# A nanobody against the helical face of a HigA antidote protein

The binder covers a patch of helices and adjoining loop on an addiction module antidote protein of the HigA family, from an Acidobacteriota bacterium. Phenylalanine and leucine side chains give this surface its hydrophobic character, with acidic and polar groups around them. All structures here are models, and the effects on binding are computed estimates that no experiment has checked.

Target sequence, which may be one domain of the protein: MARLKPIHPGEILREEFMVPLHLNANKLALALHVPAPSIYEIVKEERGISAEMALRLGYVFGTTPDFWLNLQSEFDLRVVRNQKEAKVKNQVRPLEVHG

Starting nanobody: QVQLVESGGGSVQAGGSLRLSCAASGNTDSIKTMGWFRQAPGKEREGVAALYSYPNTTYYADSVKGRFTVSLDNAKNTVYLQMNSLKPEDTALYYCAAATRYPSGGLLSASQYDYWGQGTQVTVSA

Here is the predicted structure of the unmutated complex.
Amino acid sequence: MARLKPIHPGEILREEFMVPLHLNANKLALALHVPAPSIYEIVKEERGISAEMALRLGYVFGTTPDFWLNLQSEFDLRVVRNQKEAKVKNQVRPLEVHG
Amino acid sequence: QVQLVESGGGSVQAGGSLRLSCAASGNTDSIKTMGWFRQAPGKEREGVAALYSYPNTTYYADSVKGRFTVSLDNAKNTVYLQMNSLKPEDTALYYCAAATRYPSGGLLSASQYDYWGQGTQVTVSA
Repeated sequence: MARLKPIHPGEILREEFMVPLHLNANKLALALHVPAPSIYEIVKEERGISAEMALRLGYVFGTTPDFWLNLQSEFDLRVVRNQKEAKVKNQVRPLEVHG
Repeated sequence: QVQLVESGGGSVQAGGSLRLSCAASGNTDSIKTMGWFRQAPGKEREGVAALYSYPNTTYYADSVKGRFTVSLDNAKNTVYLQMNSLKPEDTALYYCAAATRYPSGGLLSASQYDYWGQGTQVTVSA
């Protein structure tokens, strides 16, 4: 069974928001009041989305901040599953509950 | 290309609960967002609750927070609205809506949604 490829939040930001809205990294950075390299690194999928960035993106695009945070957490969990899930399953057992 | 069918409306006394369903069919893989809207007689249509299909993230109007819960069953392509602690003010025709792109002007803005159901009536008596 093929593993699902993790979707970096930068892909969603670039392809689903910036491209359709004709925004480049410089214009978005100005609107967010952040340095342009921060946006460039996210769009290149080299940097994740922090809680502060999620808040700023939520306001500028009219999403919720949770949308961006959940994209990031889904990406992070998928990466960890792909790298370590078999090891974790072998090491960790459910706690036994005693009455 | 996307069809939406609501069900679950009805009459209930204040304090009661109802669960609305919205089954989506057609090109459902293209859906990015689903929402619930309502319109009372003589009022404008207003957004109630919405969710992104991926990631599964919800948003609510202030007037319904803590009382309503929106959820998605991906296997059935069905979104639900669980309405608890209903008030007479919740009386309205409830619509399901879907968008095939991510909204850029607000998740509860009706203009962001491309497909609409026919509505299901909810009546809450005092």

Residues are numbered sequentially along each chain, without an antibody numbering scheme. In the starting model, the binder's CDR2 loop lies across target Thr64, Asp66, Phe67, Asn70 and Leu71. Its CDR3 loop meets target Glu16, Phe17 and Leu21 and also reaches Phe67. Each variant makes one replacement in the current lead, meaning the best design so far, and is compared with it. The starting nanobody is the first lead.

## CDR2 along the Asp66 to Leu71 stretch

The first replacement is T57K. Binder Thr57 rests against target Asp66 and forms a hydrogen bond with Asn70. The variant comes out far behind in the prediction, and no reliable bound arrangement emerges. Lysine might seem a natural partner for an aspartate, but its long side chain probably cannot reproduce the close fit and short-range hydrogen bond of threonine.

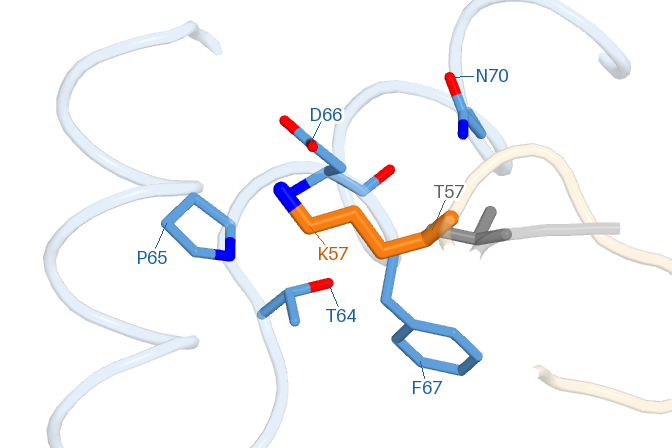
T57K overlaid on the earlier pose, with the old side chain in gray, the new one in orange, and target residues including Asp66, Phe67 and Asn70 in blue. These views use one predicted model apiece and draw its polar contacts as dashes; only those that persist from model to model count as bonds in the text.

P55F changes the binder proline that sits against target Phe67, Asn70 and Leu71. The prediction puts it well behind the current lead, with no dependable placement on the target. Although the neighbors are largely hydrophobic, phenylalanine is much bulkier than proline and lacks its hold on the backbone. Either difference could spoil the fit.

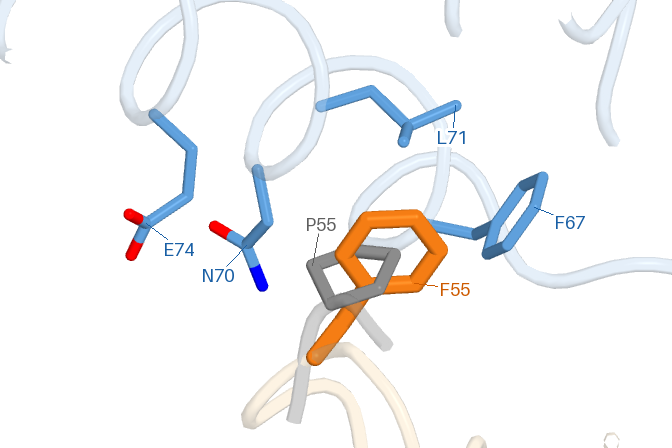
P55F superimposed on the earlier pose, beside target Phe67, Asn70, Leu71 and Glu74.

T57P puts proline in place of the binder threonine that touches target Asp66 and bonds to Asn70. This variant falls far behind in the prediction, and its position on the target is uncertain. Proline is compact, but it has neither a hydroxyl nor a backbone NH, so it may both forfeit the hydrogen bond and distort the loop.

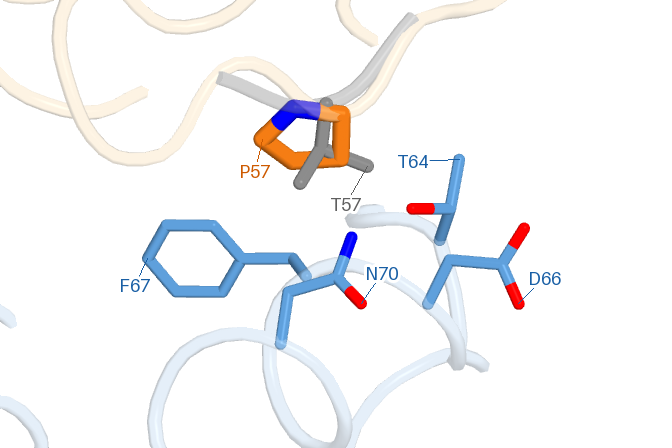
T57P placed on the earlier pose, near target Thr64, Asp66, Phe67 and Asn70.

## CDR3 around Phe17 and the Gly62 loop

Binder Tyr102 lies against target Glu16, Phe17 and Phe67, and Y102F removes only its hydroxyl. The result comes out behind in the prediction, without a trustworthy bound model. The polar tip may suit the edge of the patch near Glu16. No hydrogen bond from it appears in the starting model, however, so the contacts do not settle the reason.

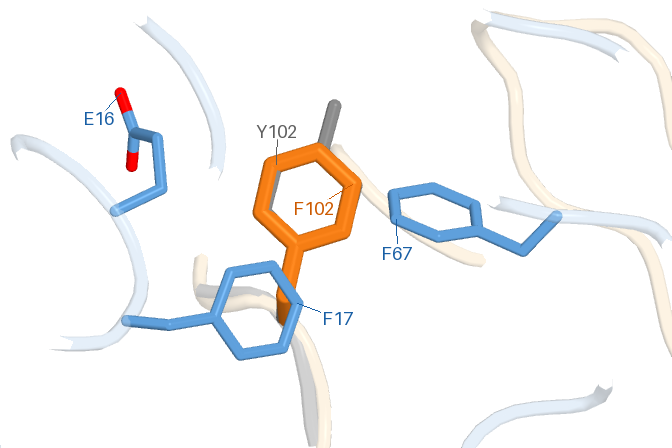
Y102F with target Glu16, Phe17 and Phe67.

Y102D exchanges the same tyrosine, with its contacts to target Glu16 and the phenylalanines, for a short acid. Here the prediction shows a large step back and no well-defined complex. Aspartate gives up the ring and would bring a negative charge close to Glu16 and to nonpolar surface, both likely penalties.

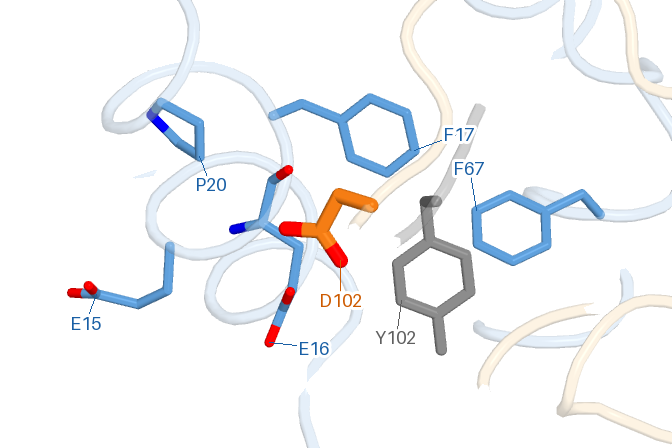
Y102D overlaid on the earlier pose, with target Glu15, Glu16, Phe17, Pro20 and Phe67.

S104M lengthens a binder serine whose only target partner is Leu21. It comes out ahead in the prediction and becomes the current lead. Met104 keeps the Leu21 contact and reaches target Phe17, while the backbone of binder Gly106 gains a hydrogen bond to the backbone of target Gly62. A flexible, nonpolar side chain plausibly covers hydrophobic surface that serine is too short and polar to use.

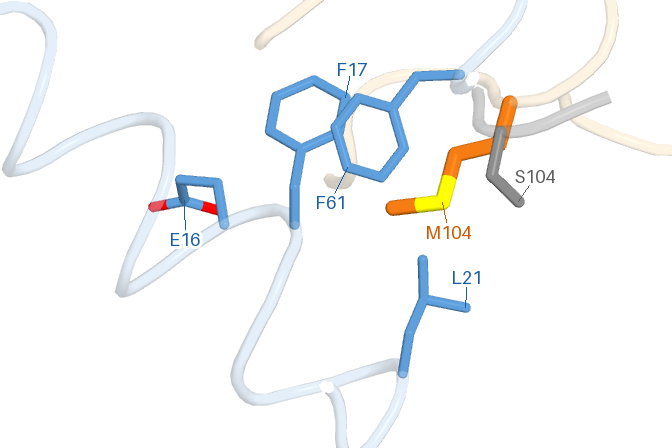
S104M among target Glu16, Phe17, Leu21 and Phe61.

Next door, P103I replaces a binder proline that has no consistent contact with the target. The prediction places this variant ahead, so the current lead now carries both S104M and P103I. Ile103 itself only grazes target Gly62 and Thr63, but contacts shift elsewhere. Binder Tyr52 gains target Thr63, Tyr54 gains Ile7, and Thr57 gains Phe67. Backbone hydrogen bonds from binder Gly105 to target Phe61 and from binder Gly106 to target Gly62 are lost. The benefit is probably indirect, with a change in CDR3 shape letting CDR2 settle more fully against the target.

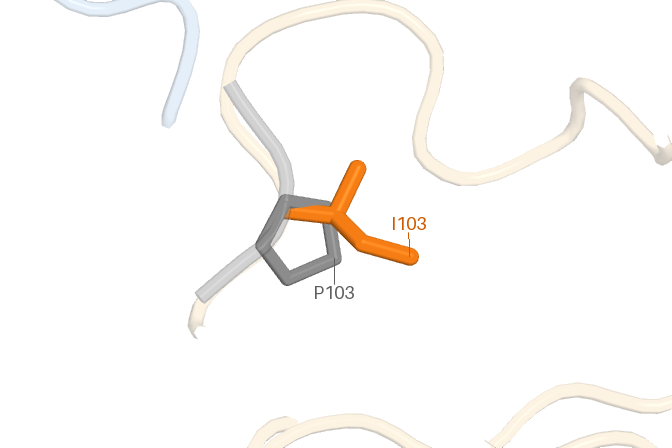
P103I, with no target residue near enough to be drawn.

Y102I offers a branched aliphatic side chain where binder Tyr102 meets target Glu16, Phe17 and Phe67. It ends up behind the current lead in the prediction. Isoleucine touches the same residues, yet binder Tyr54 loses target Ile7 and binder Met104 loses the contact it has in the lead with target Phe61. The shape of tyrosine may help position both loops, a role that hydrophobicity alone would not fill.

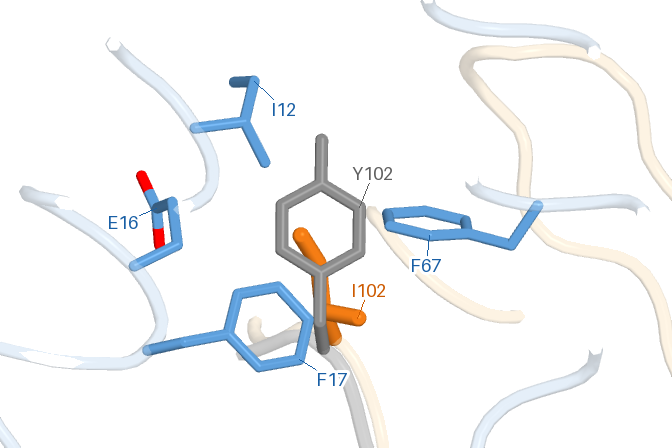
Y102I next to target Ile12, Glu16, Phe17 and Phe67.

## The CDR2 turn beside Asn70

P55A trims the binder proline nestled against target Phe67, Asn70 and Leu71. In the prediction it trails by a wide margin, and the binder finds no convincing seat. With both a larger and a smaller residue faring poorly, proline's particular combination of compact packing and backbone restraint seems to be what matters.

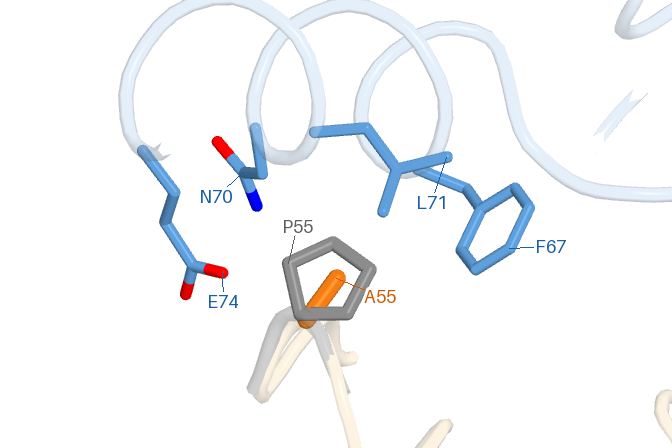
P55A with target Phe67, Asn70, Leu71 and Glu74.

N56G removes the side chain of a binder asparagine that just brushes target Asn70. This variant moves ahead in the prediction, and N56G joins S104M and P103I in the current lead. Gly56 makes no lasting target contact, so direct interactions do not explain the gain. Glycine tolerates backbone angles that other residues disfavor and may ease the turn between binder Pro55 and Thr57.

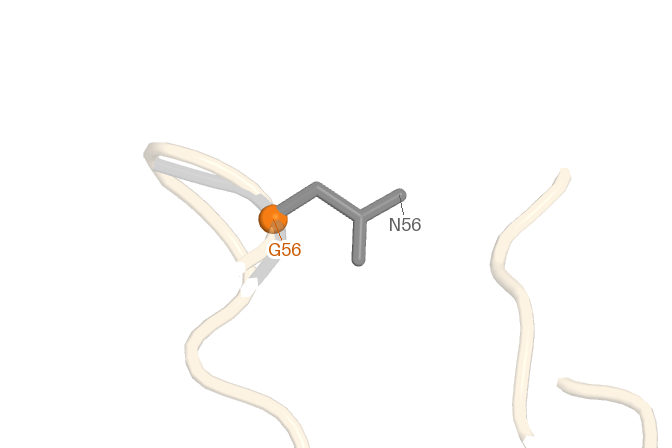
N56G, shown without target residues because none lies close enough.

## The rim near Thr64

L107G likewise removes a side chain, this time from a CDR3 leucine in only marginal contact with target Thr64. The prediction leaves it far behind. Gly107 has no persistent target partner, although binder Tyr59 gains target Thr63 and binder Gly106 regains its backbone hydrogen bond to target Gly62. These contacts do not account for the setback. Leucine may support the loop from within the nanobody, and a glycine following Gly105 and Gly106 could leave it too flexible.

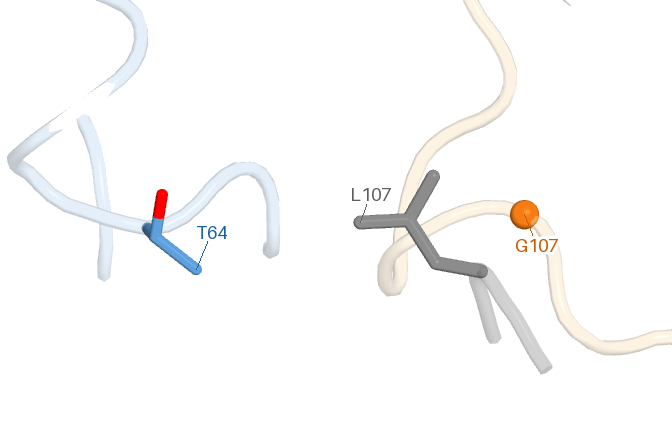
L107G near target Thr64.

## The two loops on either side of Phe67

T57V swaps the hydroxyl of binder Thr57 for a methyl group. In the current lead, this threonine contacts target Asp66 and Phe67 and hydrogen bonds to Asn70. The valine variant comes out behind in the prediction. It still lies against all of these residues, but the hydrogen bond is gone, and binder Tyr54 loses target Ile7. Because valine is so close to threonine in shape, the comparison suggests that the hydroxyl itself contributes.

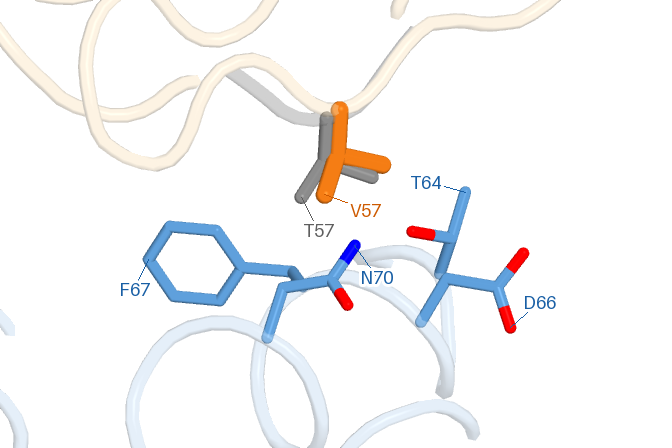
T57V against target Thr64, Asp66, Phe67 and Asn70.

Y54G strips away a binder tyrosine that, in the current lead, spans target Ile7, Leu71, Glu74 and Arg78. The variant lands a long way behind in the prediction, with no settled binding orientation. Glycine cannot cover this broad, partly nonpolar surface, and it may also loosen the loop.

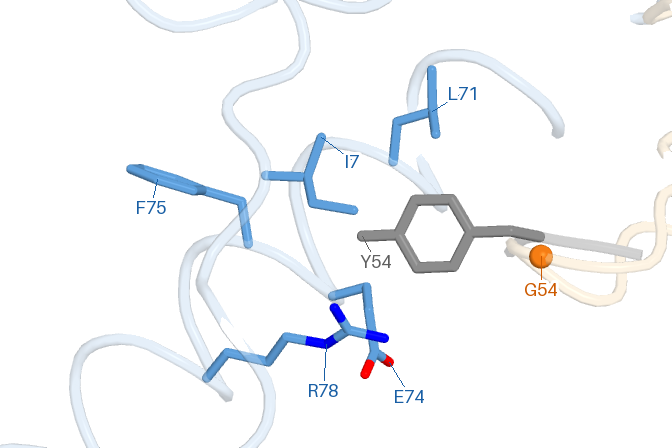
Y54G superimposed on the earlier pose, with target Ile7, Leu71, Glu74, Phe75 and Arg78.

Y102W enlarges the binder ring that rests on target Glu16, Phe17 and Phe67. Tryptophan comes out far behind tyrosine in the prediction. It retains those partners, while binder Tyr54 trades target Ile7 for Ile12. The larger ring may nudge CDR2 out of place, though so modest a change in contacts does not fully explain so large a drop.

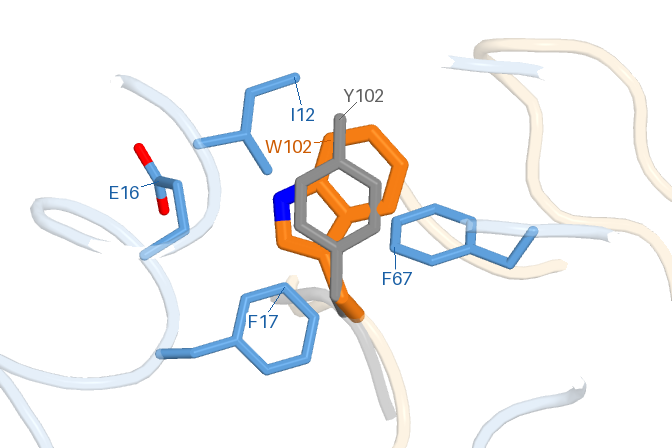
Y102W beside target Ile12, Glu16, Phe17 and Phe67.

## CDR2 from Asp66 across to Arg78

T57R introduces arginine where binder Thr57 touches target Asp66 and Phe67 and bonds to Asn70. The prediction has it far behind the current lead, and the complex cannot be modeled with confidence. As with lysine, any attraction to Asp66 apparently fails to compensate for a long side chain in a close-fitting position.

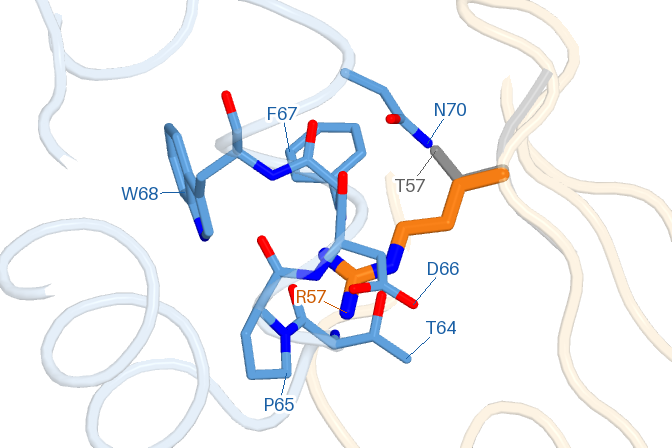
T57R laid over the earlier pose, with target residues including Asp66, Phe67, Trp68 and Asn70.

T57Y keeps a hydroxyl at this binder position beside target Asp66, Phe67 and Asn70, but mounts it on an aromatic ring. It too comes out far behind in the prediction and yields no reliable pose. The hydroxyl probably has to sit near the backbone, on a small side chain, to meet Asn70 without crowding.

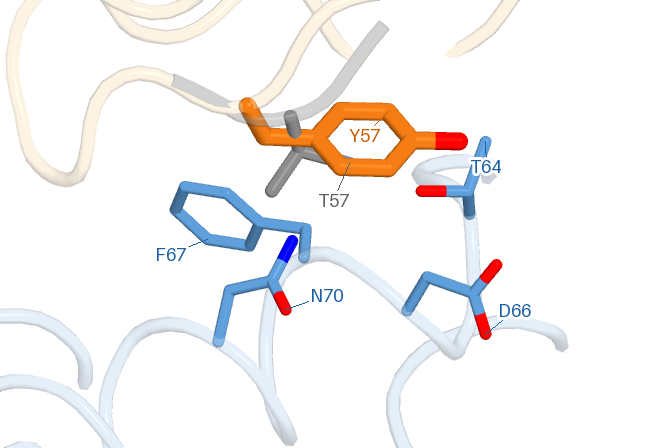
T57Y with target Thr64, Asp66, Phe67 and Asn70.

Y54K puts lysine in place of the binder tyrosine lying across target Ile7, Leu71, Glu74 and Arg78. A large gap opens in the prediction, with the variant behind and its bound position unresolved. Lysine could in principle pair with Glu74, but it would also approach the positive Arg78 and offers no flat ring for Ile7 and Leu71. Together with the glycine result, this points to a need for broad packing.

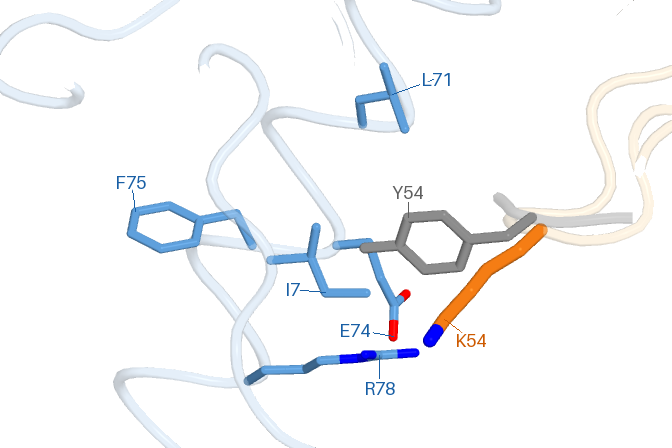
Y54K overlaid on the earlier pose, near target Ile7, Leu71, Glu74, Phe75 and Arg78.

## The resulting interface

The best design overall carries N56G, P103I and S104M. It comes out far ahead of the starting nanobody in the prediction, and its interface is modeled with confidence.

Final sequence: QVQLVESGGGSVQAGGSLRLSCAASGNTDSIKTMGWFRQAPGKEREGVAALYSYPGTTYYADSVKGRFTVSLDNAKNTVYLQMNSLKPEDTALYYCAAATRYIMGGLLSASQYDYWGQGTQVTVSA

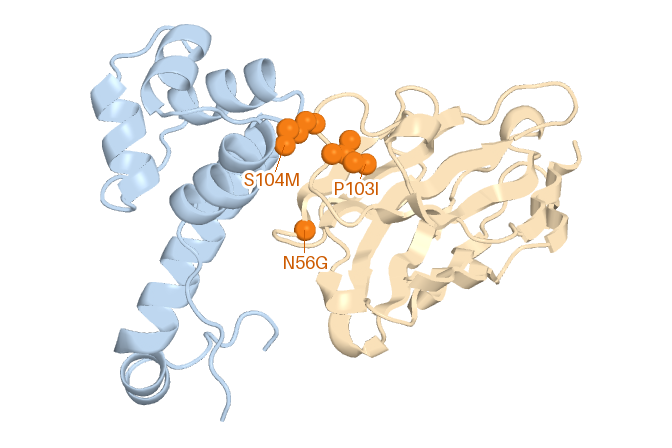
The whole final complex, with the target in pale blue, the binder in pale orange and the side chains that differ from the start as orange spheres.

## What this target asks of a binder

The predictions favor a binder that gathers around target Phe67, which is contacted by binder Tyr52, Pro55, Thr57 and Tyr102. In CDR2, they prefer tyrosine at 54 to span target Ile7, Leu71, Glu74 and Arg78, proline at 55 for a compact fit against Phe67, Asn70 and Leu71, and threonine at 57 as a small hydrogen-bonding partner for Asn70. Binder Tyr52 also reaches target Thr63, and binder Tyr59 covers target Thr64, but neither has been varied.

In CDR3, tyrosine is favored at 102 over every alternative tried. Methionine at 104 supplies a long nonpolar side chain for target Phe17, Leu21 and Phe61, and in the final model the backbone of binder Gly105 hydrogen bonds to the backbone of target Phe61 and Gly62. Glycine at 56, isoleucine at 103 and leucine at 107 are also preferred despite little or no target contact, probably for their effects on loop shape.

The predictions argue against positive charges at binder positions 54 and 57, even with target acids nearby, and against an acid at 102. They also disfavor extra bulk at 55, 57 or 102, loss of the hydroxyl at 57 or 102, and trimming of the side chains at 54, 55 or 107.